# Redesigning a minibinder for a VanZ-like protein

The target was a VanZ-like domain-containing protein from Ornithinimicrobium sp. CNJ-824.

Target sequence: MVPVGTGTLYQWWLVQDVVRYDNLQHAVGFGVVGRATWEALGRRLAPPPGARAAVAWWVVVLGAGAFGALNEVVEWVLTLTLETTRVGGYDNTARDLLANLVGGVLVGGASAWEVRRGERVAGRPPGAAG

Starting binder: GKEEITFMILEWPIQALVISEWLSKRDDLRELKRERDERRRESGEPDPELDREVEEAEEEVDRASLKFAFAILGVHTIFPIALANL

The two are predicted to dock like this:
């Protein structure tokens, strides 16, 4: 296989030396996976109302991180059969894991905000501060 | 090259297709909850049949969420390896 430009397309810089295309893909994809983790587990965890937003945030972040780590392990196992590691090395894996967590943090923040907004809309108690 | 640009463009629609069932289940649940709440406001009483339908839809979303988490994992595993071997 012959690289194109400075490497494969996943190594293409969207913002020079800061953000590569694969970083964007990981942040979006695993941020969504984190949210799906919260949706799958939230009813079963049943956090109390005062803790629900914080639990949502953590579940999204940890879900994104856990599935991100699993993704990198599966990639590593698959590359053992291909005699090549063109997916990248340690630096690429570290960047992917960081992107997954950033995506999880951002989507987790949005999920926590949605929980807090839902509690205000669902029923403002009498005497609650506005 | 052109092949890598094509895969880059296709990866986003493929991800959208993978999660489309999950999004559809979420939309169905949202509509059922809206109908449940509206029925309660109109009648002043809960509707047990509609409550059961909402619970079933909630379970479907839980299952779809796990399915889509693993499907997205698969997409992010397969595409980088496929591109590395072009």
């Amino acid at each position: 296989m012959v690289p194109v430009g400075t490497g494969t397309l996943y190594q293409w810089w969207l913002v020079q030396d800061v953000v590569r295309y694969d970083n964007l893909q990981h942040a979006v994809g695993f941020g969504v996976v984190g949210r799906a983790t919260w949706e799958a587990l939230g009813r079963r965890l049943a956090p109390p109302p005062g803790a629900r937003a914080a639990v949502a945030w953590w579940v999204v972040v940890l879900g994104a991180g856990a599935f991100g780590a699993l993704n990198e392990v599966v990639e590593w196992v698959l590359t053992l059969t291909l005699e090549t590691t063109r997916v990248g090395g340690y630096d690429n894996t570290a960047r992917d894991l960081l992107a997954n967590l950033v995506g999880g943090v951002l989507v987790g923040g949005a999920s926590a905000w949605e929980v807090r907004r839902g509690e205000r809309v669902a029923g403002r108690p009498p005497g609650a501060a506005g | 090259g052109k092949e890598e640009i094509t895969f880059m463009i296709l990866e986003w629609p493929i991800q959208a297709l993978v999660i489309s069932e999950w999004l559809s289940k979420r939309d169905d649940l949202r509509e059922l909850k809206r109908e449940r709440d509206e029925r309660r406001r109109e009648s002043g009483e809960p509707d047990p049949e509609l409550d059961r339908e909402v619970e079933e839809a909630e379970e479907e979303v839980d299952r779809a969420s796990l399915k889509f988490a693993f499907a997205i994992l698969g997409v992010h595993t397969i595409f980088p390896i496929a591109l590395a071997n072009l």

Every structure and binding change here came from a computer's predictions, not from an experiment.

## 1. Leu66 to Arg

We begin on the binder's second helix, where Leu66 rested against the target's Ala40. Changing it to Arg was computed to be highly unfavorable, and no reliable pose emerged. Perhaps the positive charge clashed with the target's nearby Arg43 and Arg44. The starting binder remained the working design.

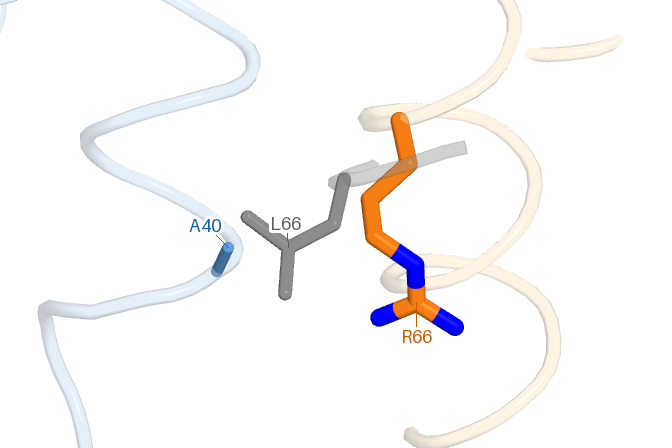
Leu66 to Arg near target Ala40, overlaid on the earlier pose, with the old side chain gray, the new one orange and target residues blue. Dashes in these pictures mark polar contacts in a single prediction; some don't hold up in repeat predictions, and the text doesn't count them.

## 2. Phe68 to Leu

Two residues along, Phe68 had no consistent contact with the target. With Leu there, the binder came out far ahead in the prediction and became the working design. Leu68 and the binder's Ile19 both met the target's Val32, though some contacts around target Ala36, Ala40 and Arg43 were lost. The smaller side chain may have let the helices settle against this hydrophobic patch.

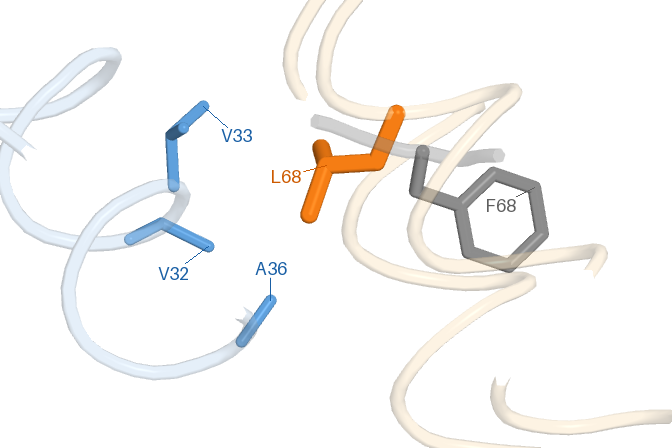
Phe68 to Leu, with target Val32, Val33 and Ala36.

## 3. Glu58 to Lys

What about reversing a charge? Glu58, on the second helix, lay against the target's Arg43. Lys was predicted to be harmless, but was not kept. It still touched Arg43 despite their like charges. The salt bridge here had disappeared in the previous step, so there was probably little to lose.

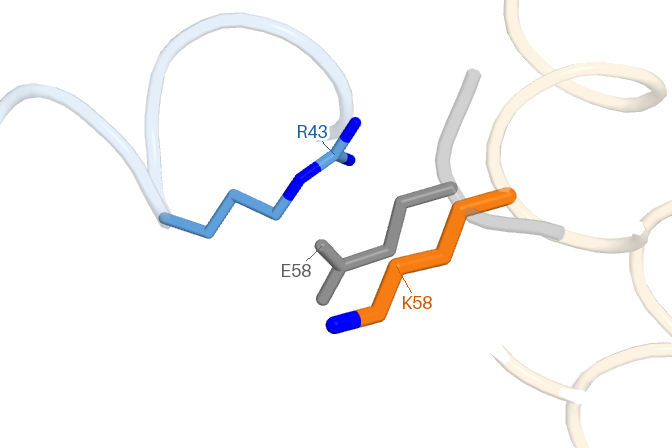
Glu58 to Lys beside target Arg43.

## 4. Thr77 to Tyr

Late in the second helix, Thr77 touched the target's Asn71, Val74 and Glu75. The Tyr variant was predicted to bind much worse and was dropped. It had no dependable pose to inspect, but a rigid ring may have been too bulky here.

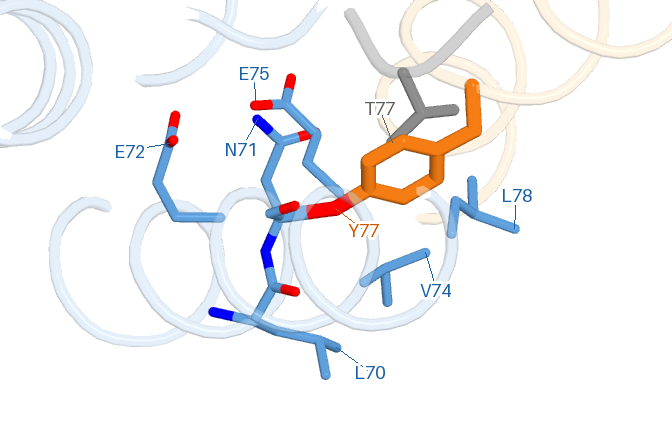
Thr77 to Tyr, with target Asn71, Val74, Glu75 and their neighbors.

## 5. Arg26 to Val

On the first helix, Arg26 formed a salt bridge with the target's Glu39 while sitting near its Arg35. Val left predicted binding about level, and Arg stayed. The short side chain only grazed Glu39. Losing the bridge may have been offset by relief from Arg35's repulsion and by binder Glu58 regaining its bridge to Arg43.

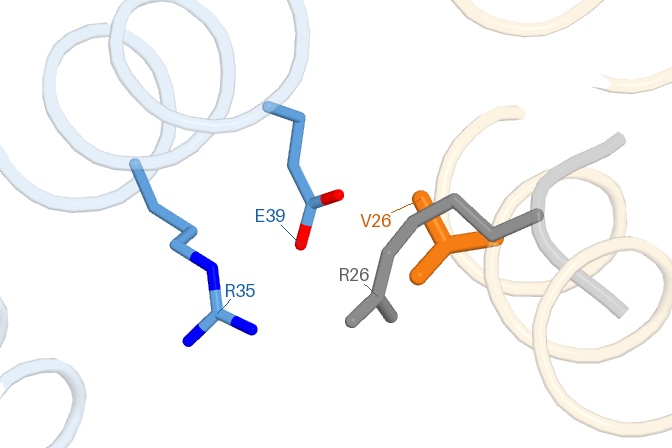
Arg26 to Val, with target Arg35 and Glu39.

## 6. Leu73 to Ile

Leu73, on the second helix, nestled against the target's Leu70, Asn71 and Val74. Its isomer Ile was predicted to be helpful and entered the working design. It kept those partners and added target Phe30, while binder Gln15 gained a hydrogen bond to the backbone of target Gln25. Branching nearer the backbone apparently suited this largely hydrophobic site.

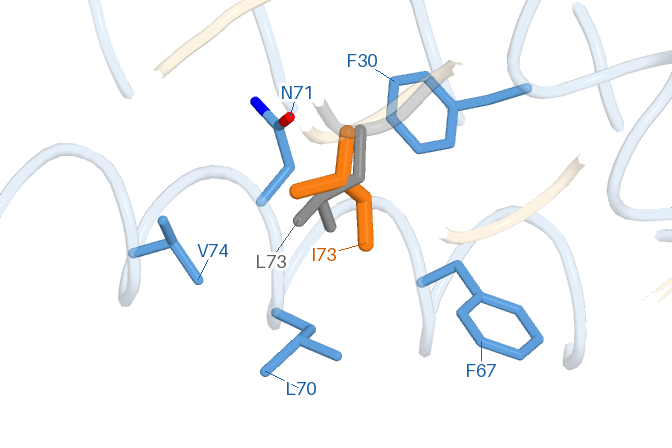
Leu73 to Ile, with target Phe30, Phe67, Leu70, Asn71 and Val74.

## 7. Ala69 to Tyr, Thr77 to Asn and Ile78 to Arg

These replacements all fell on the second helix. Ala69 touched the target's Val33 and Phe67, Thr77 its Asn71, Val74 and Glu75, and Ile78 brushed its Leu78. The combination came out far behind in the prediction and was discarded.

Yet Tyr69 hydrogen-bonded to target Thr37, and Asn77 to Asn71 and the Glu75 backbone, while Arg78 found no lasting partner. Extra hydrogen bonds did not ensure a better prediction, and we cannot blame any single replacement.

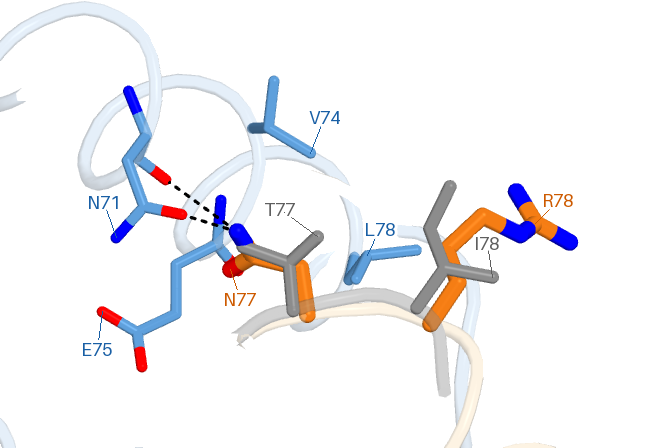
Thr77 to Asn and Ile78 to Arg, with target Asn71, Val74, Glu75 and Leu78.

## 8. Arg30 to Tyr

Back on the first helix, Arg30 had no regular partner on the target. Tyr was computed to be neutral and was not adopted. It hydrogen-bonded to target Glu39, but binder Trp22 lost touch with target Arg35, so the effects may have canceled.

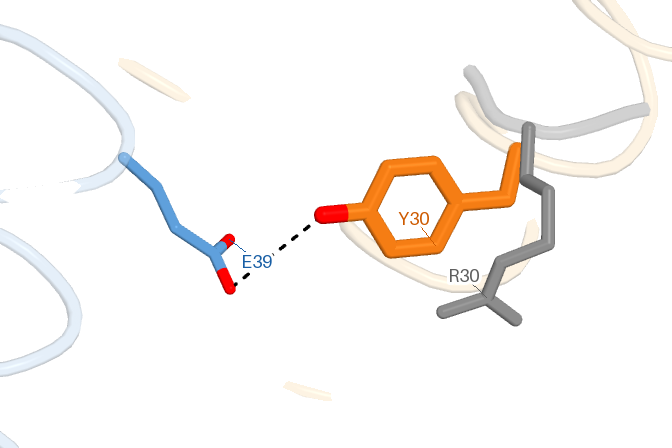
Arg30 to Tyr near target Glu39.

## 9. Trp12 to Leu

Trp12, on the first helix, spread across the target's Tyr21, Gln25 and Val28. Shrinking it to Leu made little predicted difference, and Trp remained. Leu only skimmed Tyr21 and Gln25, suggesting that the big ring contributed less than its size implied.

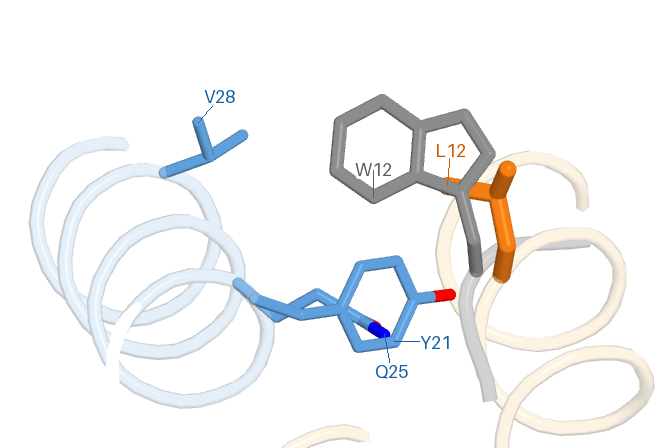
Trp12 to Leu, with target Tyr21, Gln25 and Val28.

## 10. Trp12 to Leu, Ala69 to Pro and His76 to Asp

Now that replacement returned with two on the second helix, at Ala69, beside target Val33 and Phe67, and His76, against target Gln25 and His26. This variant was predicted to bind worse and was set aside.

Leu12 touched Tyr21 and Gln25, Pro69 kept alanine's partners, and Asp76 hydrogen-bonded to Gln25 but left His26. Since Leu12 alone had been tolerated, suspicion fell on proline straining the helix, the loss of the histidine ring, or both.

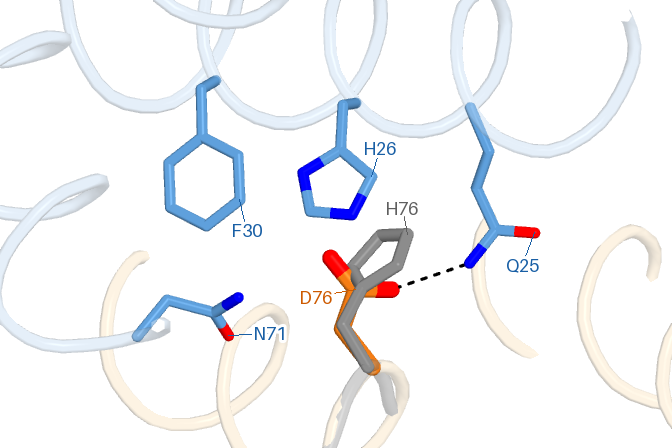
His76 to Asp, with target Gln25, His26, Phe30 and Asn71.

## 11. Ile73 to His

Ile73 sat among the target's Phe30, Leu70, Asn71 and Val74. His was predicted to be very harmful, so Ile stayed. The polar ring hydrogen-bonded to Asn71 but gave up Phe30 and Leu70, probably a poor trade for hydrophobic packing.

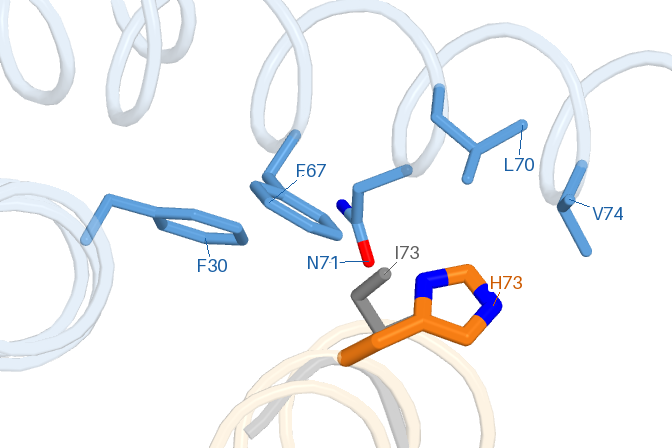
Ile73 to His, with target Phe30, Phe67, Leu70, Asn71 and Val74.

## 12. Ile9 to Met

Early in the first helix, Ile9 made glancing contact with the target's Tyr21. The prediction hardly moved with Met, which was not retained. Its contact was just as faint, so this side chain seemed peripheral.

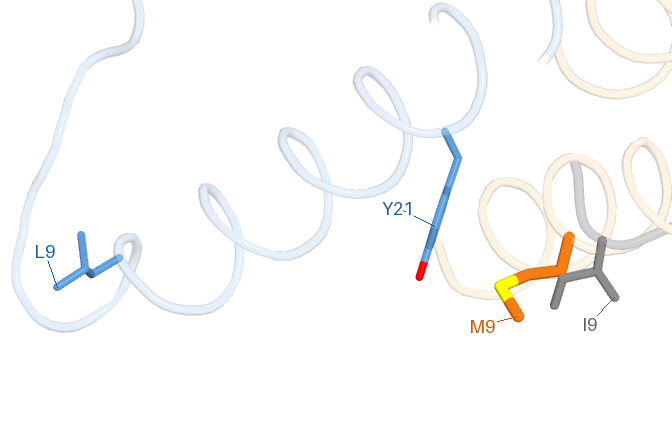
Ile9 to Met, with target Leu9 and Tyr21.

## 13. Glu58 to Thr

We return to Glu58, still against the target's Arg43. Thr was predicted to bind about equally well, and the working design stood. It too touched Arg43. With negative, positive and neutral residues all tolerated, charge evidently mattered little here.

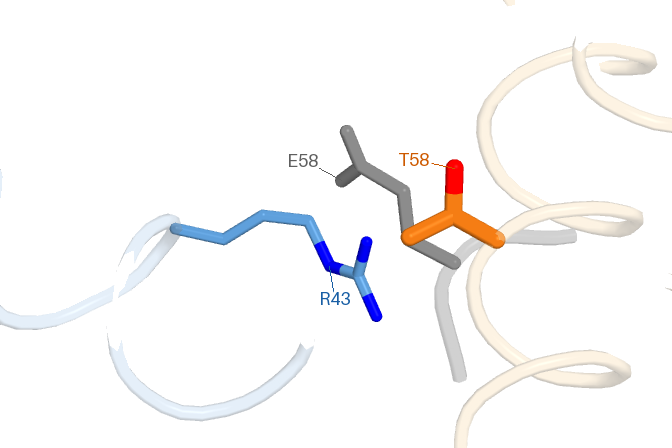
Glu58 to Thr beside target Arg43.

## 14. Ile5 to Met

Near the start of the binder, Ile5 just reached the target's Trp13. Met was computed to be neither favorable nor unfavorable and was passed over. It held no persistent contact, as might be expected at the interface's fringe.

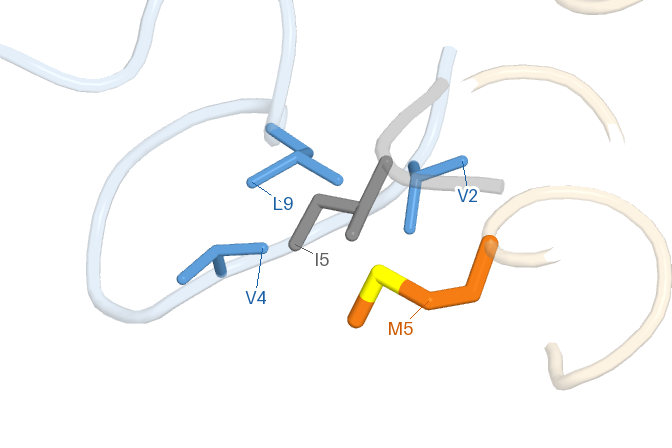
Ile5 to Met, with the old binder overlaid on the new pose and target Val2, Val4 and Leu9 shown.

## 15. Ala69 to Leu

Here Ala69, facing the target's Val33 and Phe67, was changed on its own. Leu proved harmless in the prediction, though it was not carried forward. It met the same partners, suggesting room for a larger aliphatic group but no reward for it.

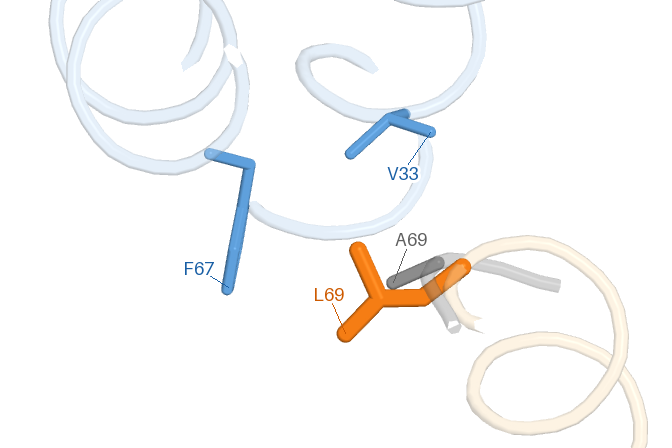
Ala69 to Leu, with target Val33 and Phe67.

## 16. Lys2 to Phe, Arg26 to Lys and Ile72 to Val

On the first helix, Lys2 brushed the target's Trp13 and Arg26 paired with its Glu39. On the second, Ile72 covered target Gly29, Phe30 and Val33. Together the replacements were computed to be unfavorable and were rejected.

Phe2 had no stable contact, while Lys26 and Val72 kept their predecessors' partners. However, binder Gln15 and His76 both lost contacts with target Gln25. Shorter Val72 may have loosened the fit, but it was never tested alone.

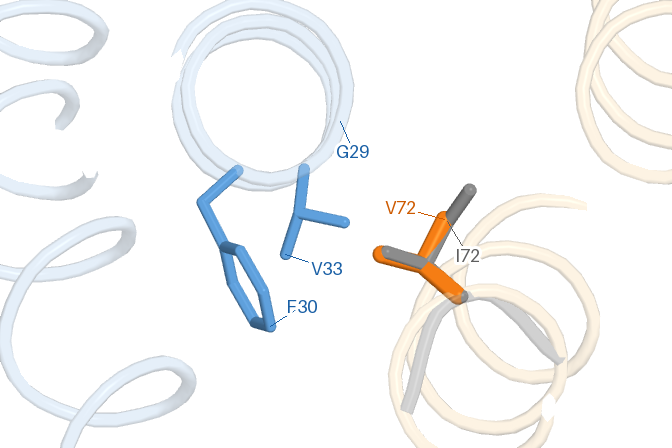
Ile72 to Val, with target Gly29, Phe30 and Val33.

## 17. Trp12 to Gly, Glu38 to Asp and Thr77 to Gln

Trp12 still lay over the target's Tyr21, Gln25 and Val28, and Thr77 against its Asn71, Val74 and Glu75. Glu38, on the first helix, had no settled contact. This set came out ahead in the prediction and became the working design.

Gly12 made a backbone hydrogen bond to Tyr21, and Asp38 stayed unengaged. Gln77 hydrogen-bonded to Asn71 and touched Val74, Glu75 and target Leu78. Removing the tryptophan may have allowed a closer approach, and flexible Gln may have reached further along the target's helix, but their contributions could not be separated.

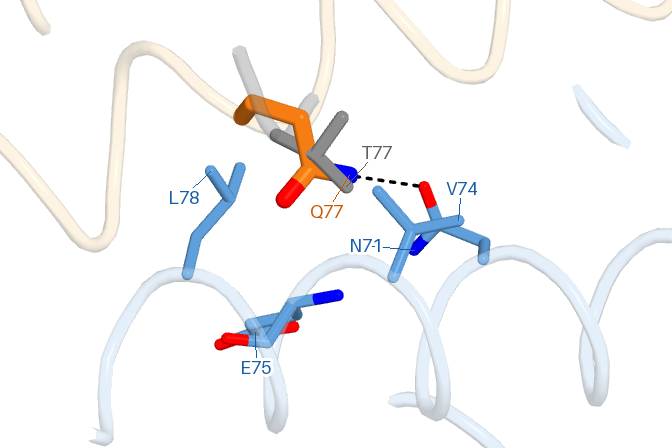
Thr77 to Gln, with target Asn71, Val74, Glu75 and Leu78.

## 18. Ala69 to Phe, Phe79 to Tyr and Pro80 to Gln

Along the second helix, Ala69 now touched the target's Phe67, Phe79 its Val18, Val19 and Asp22, and Pro80 its Glu75. The variant was predicted to bind far worse and was abandoned.

Phe69 added target Val33 and Ala36, but Tyr79 lost its hold, Gln80 shifted to target Arg86, and binder residues 8 and 9 lost contacts with Val18 and Tyr21. Crowding at 69 or an ill-suited hydroxyl at 79 could have contributed, though neither was isolated.

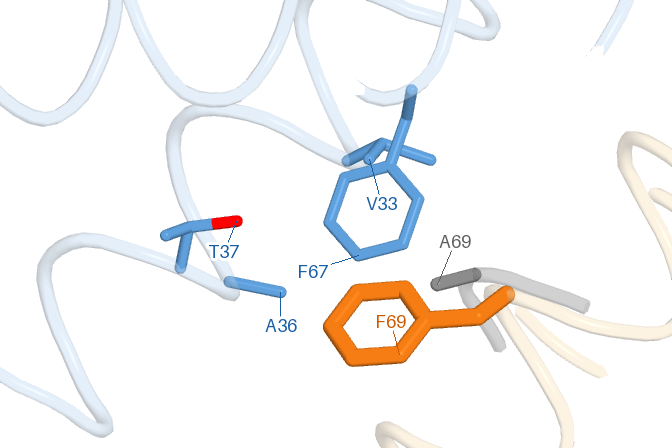
Ala69 to Phe, with target Val33, Ala36, Thr37 and Phe67.

## What the predictions favored

The best design came from step 17 and was predicted to bind far better than the start, with a confidently modelled interface. It carried Gly12, Asp38, Leu68, Ile73 and Gln77.

Final binder: GKEEITFMILEGPIQALVISEWLSKRDDLRELKRERDDRRRESGEPDPELDREVEEAEEEVDRASLKLAFAIIGVHQIFPIALANL

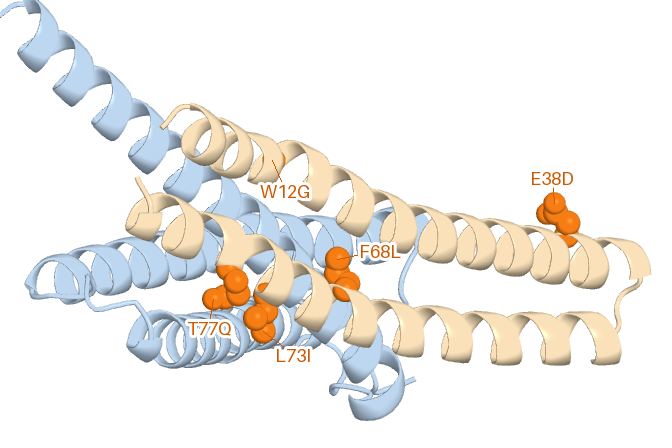
The final complex, with the target pale blue, the binder pale orange and side chains differing from the start as orange spheres.

So what did this target want? The predictions most clearly favored aliphatic side chains on the binder's second helix: Leu68 near target Val32 and Val33, and Ile73 against Phe30, Leu70 and Val74. Flexible, polar Gln77 beside target Asn71 and tiny Gly12 beside Tyr21 were favored only as part of a group.

The modelled interface also rested on binder Ile72, His76 and Phe79, each changed only in combinations that fell behind, and on untested Trp22 and Asp62, the latter pairing with target Arg43 and Arg44. Binder positions 5, 9, 26, 30 and 58 tolerated the single replacements tried.

The predictions argued against Arg at 66, His at 73 and Tyr at 77 and, less certainly, against aromatics or proline at 69. Above all, they favored preserving a close hydrophobic fit over trading it for a hydrogen bond.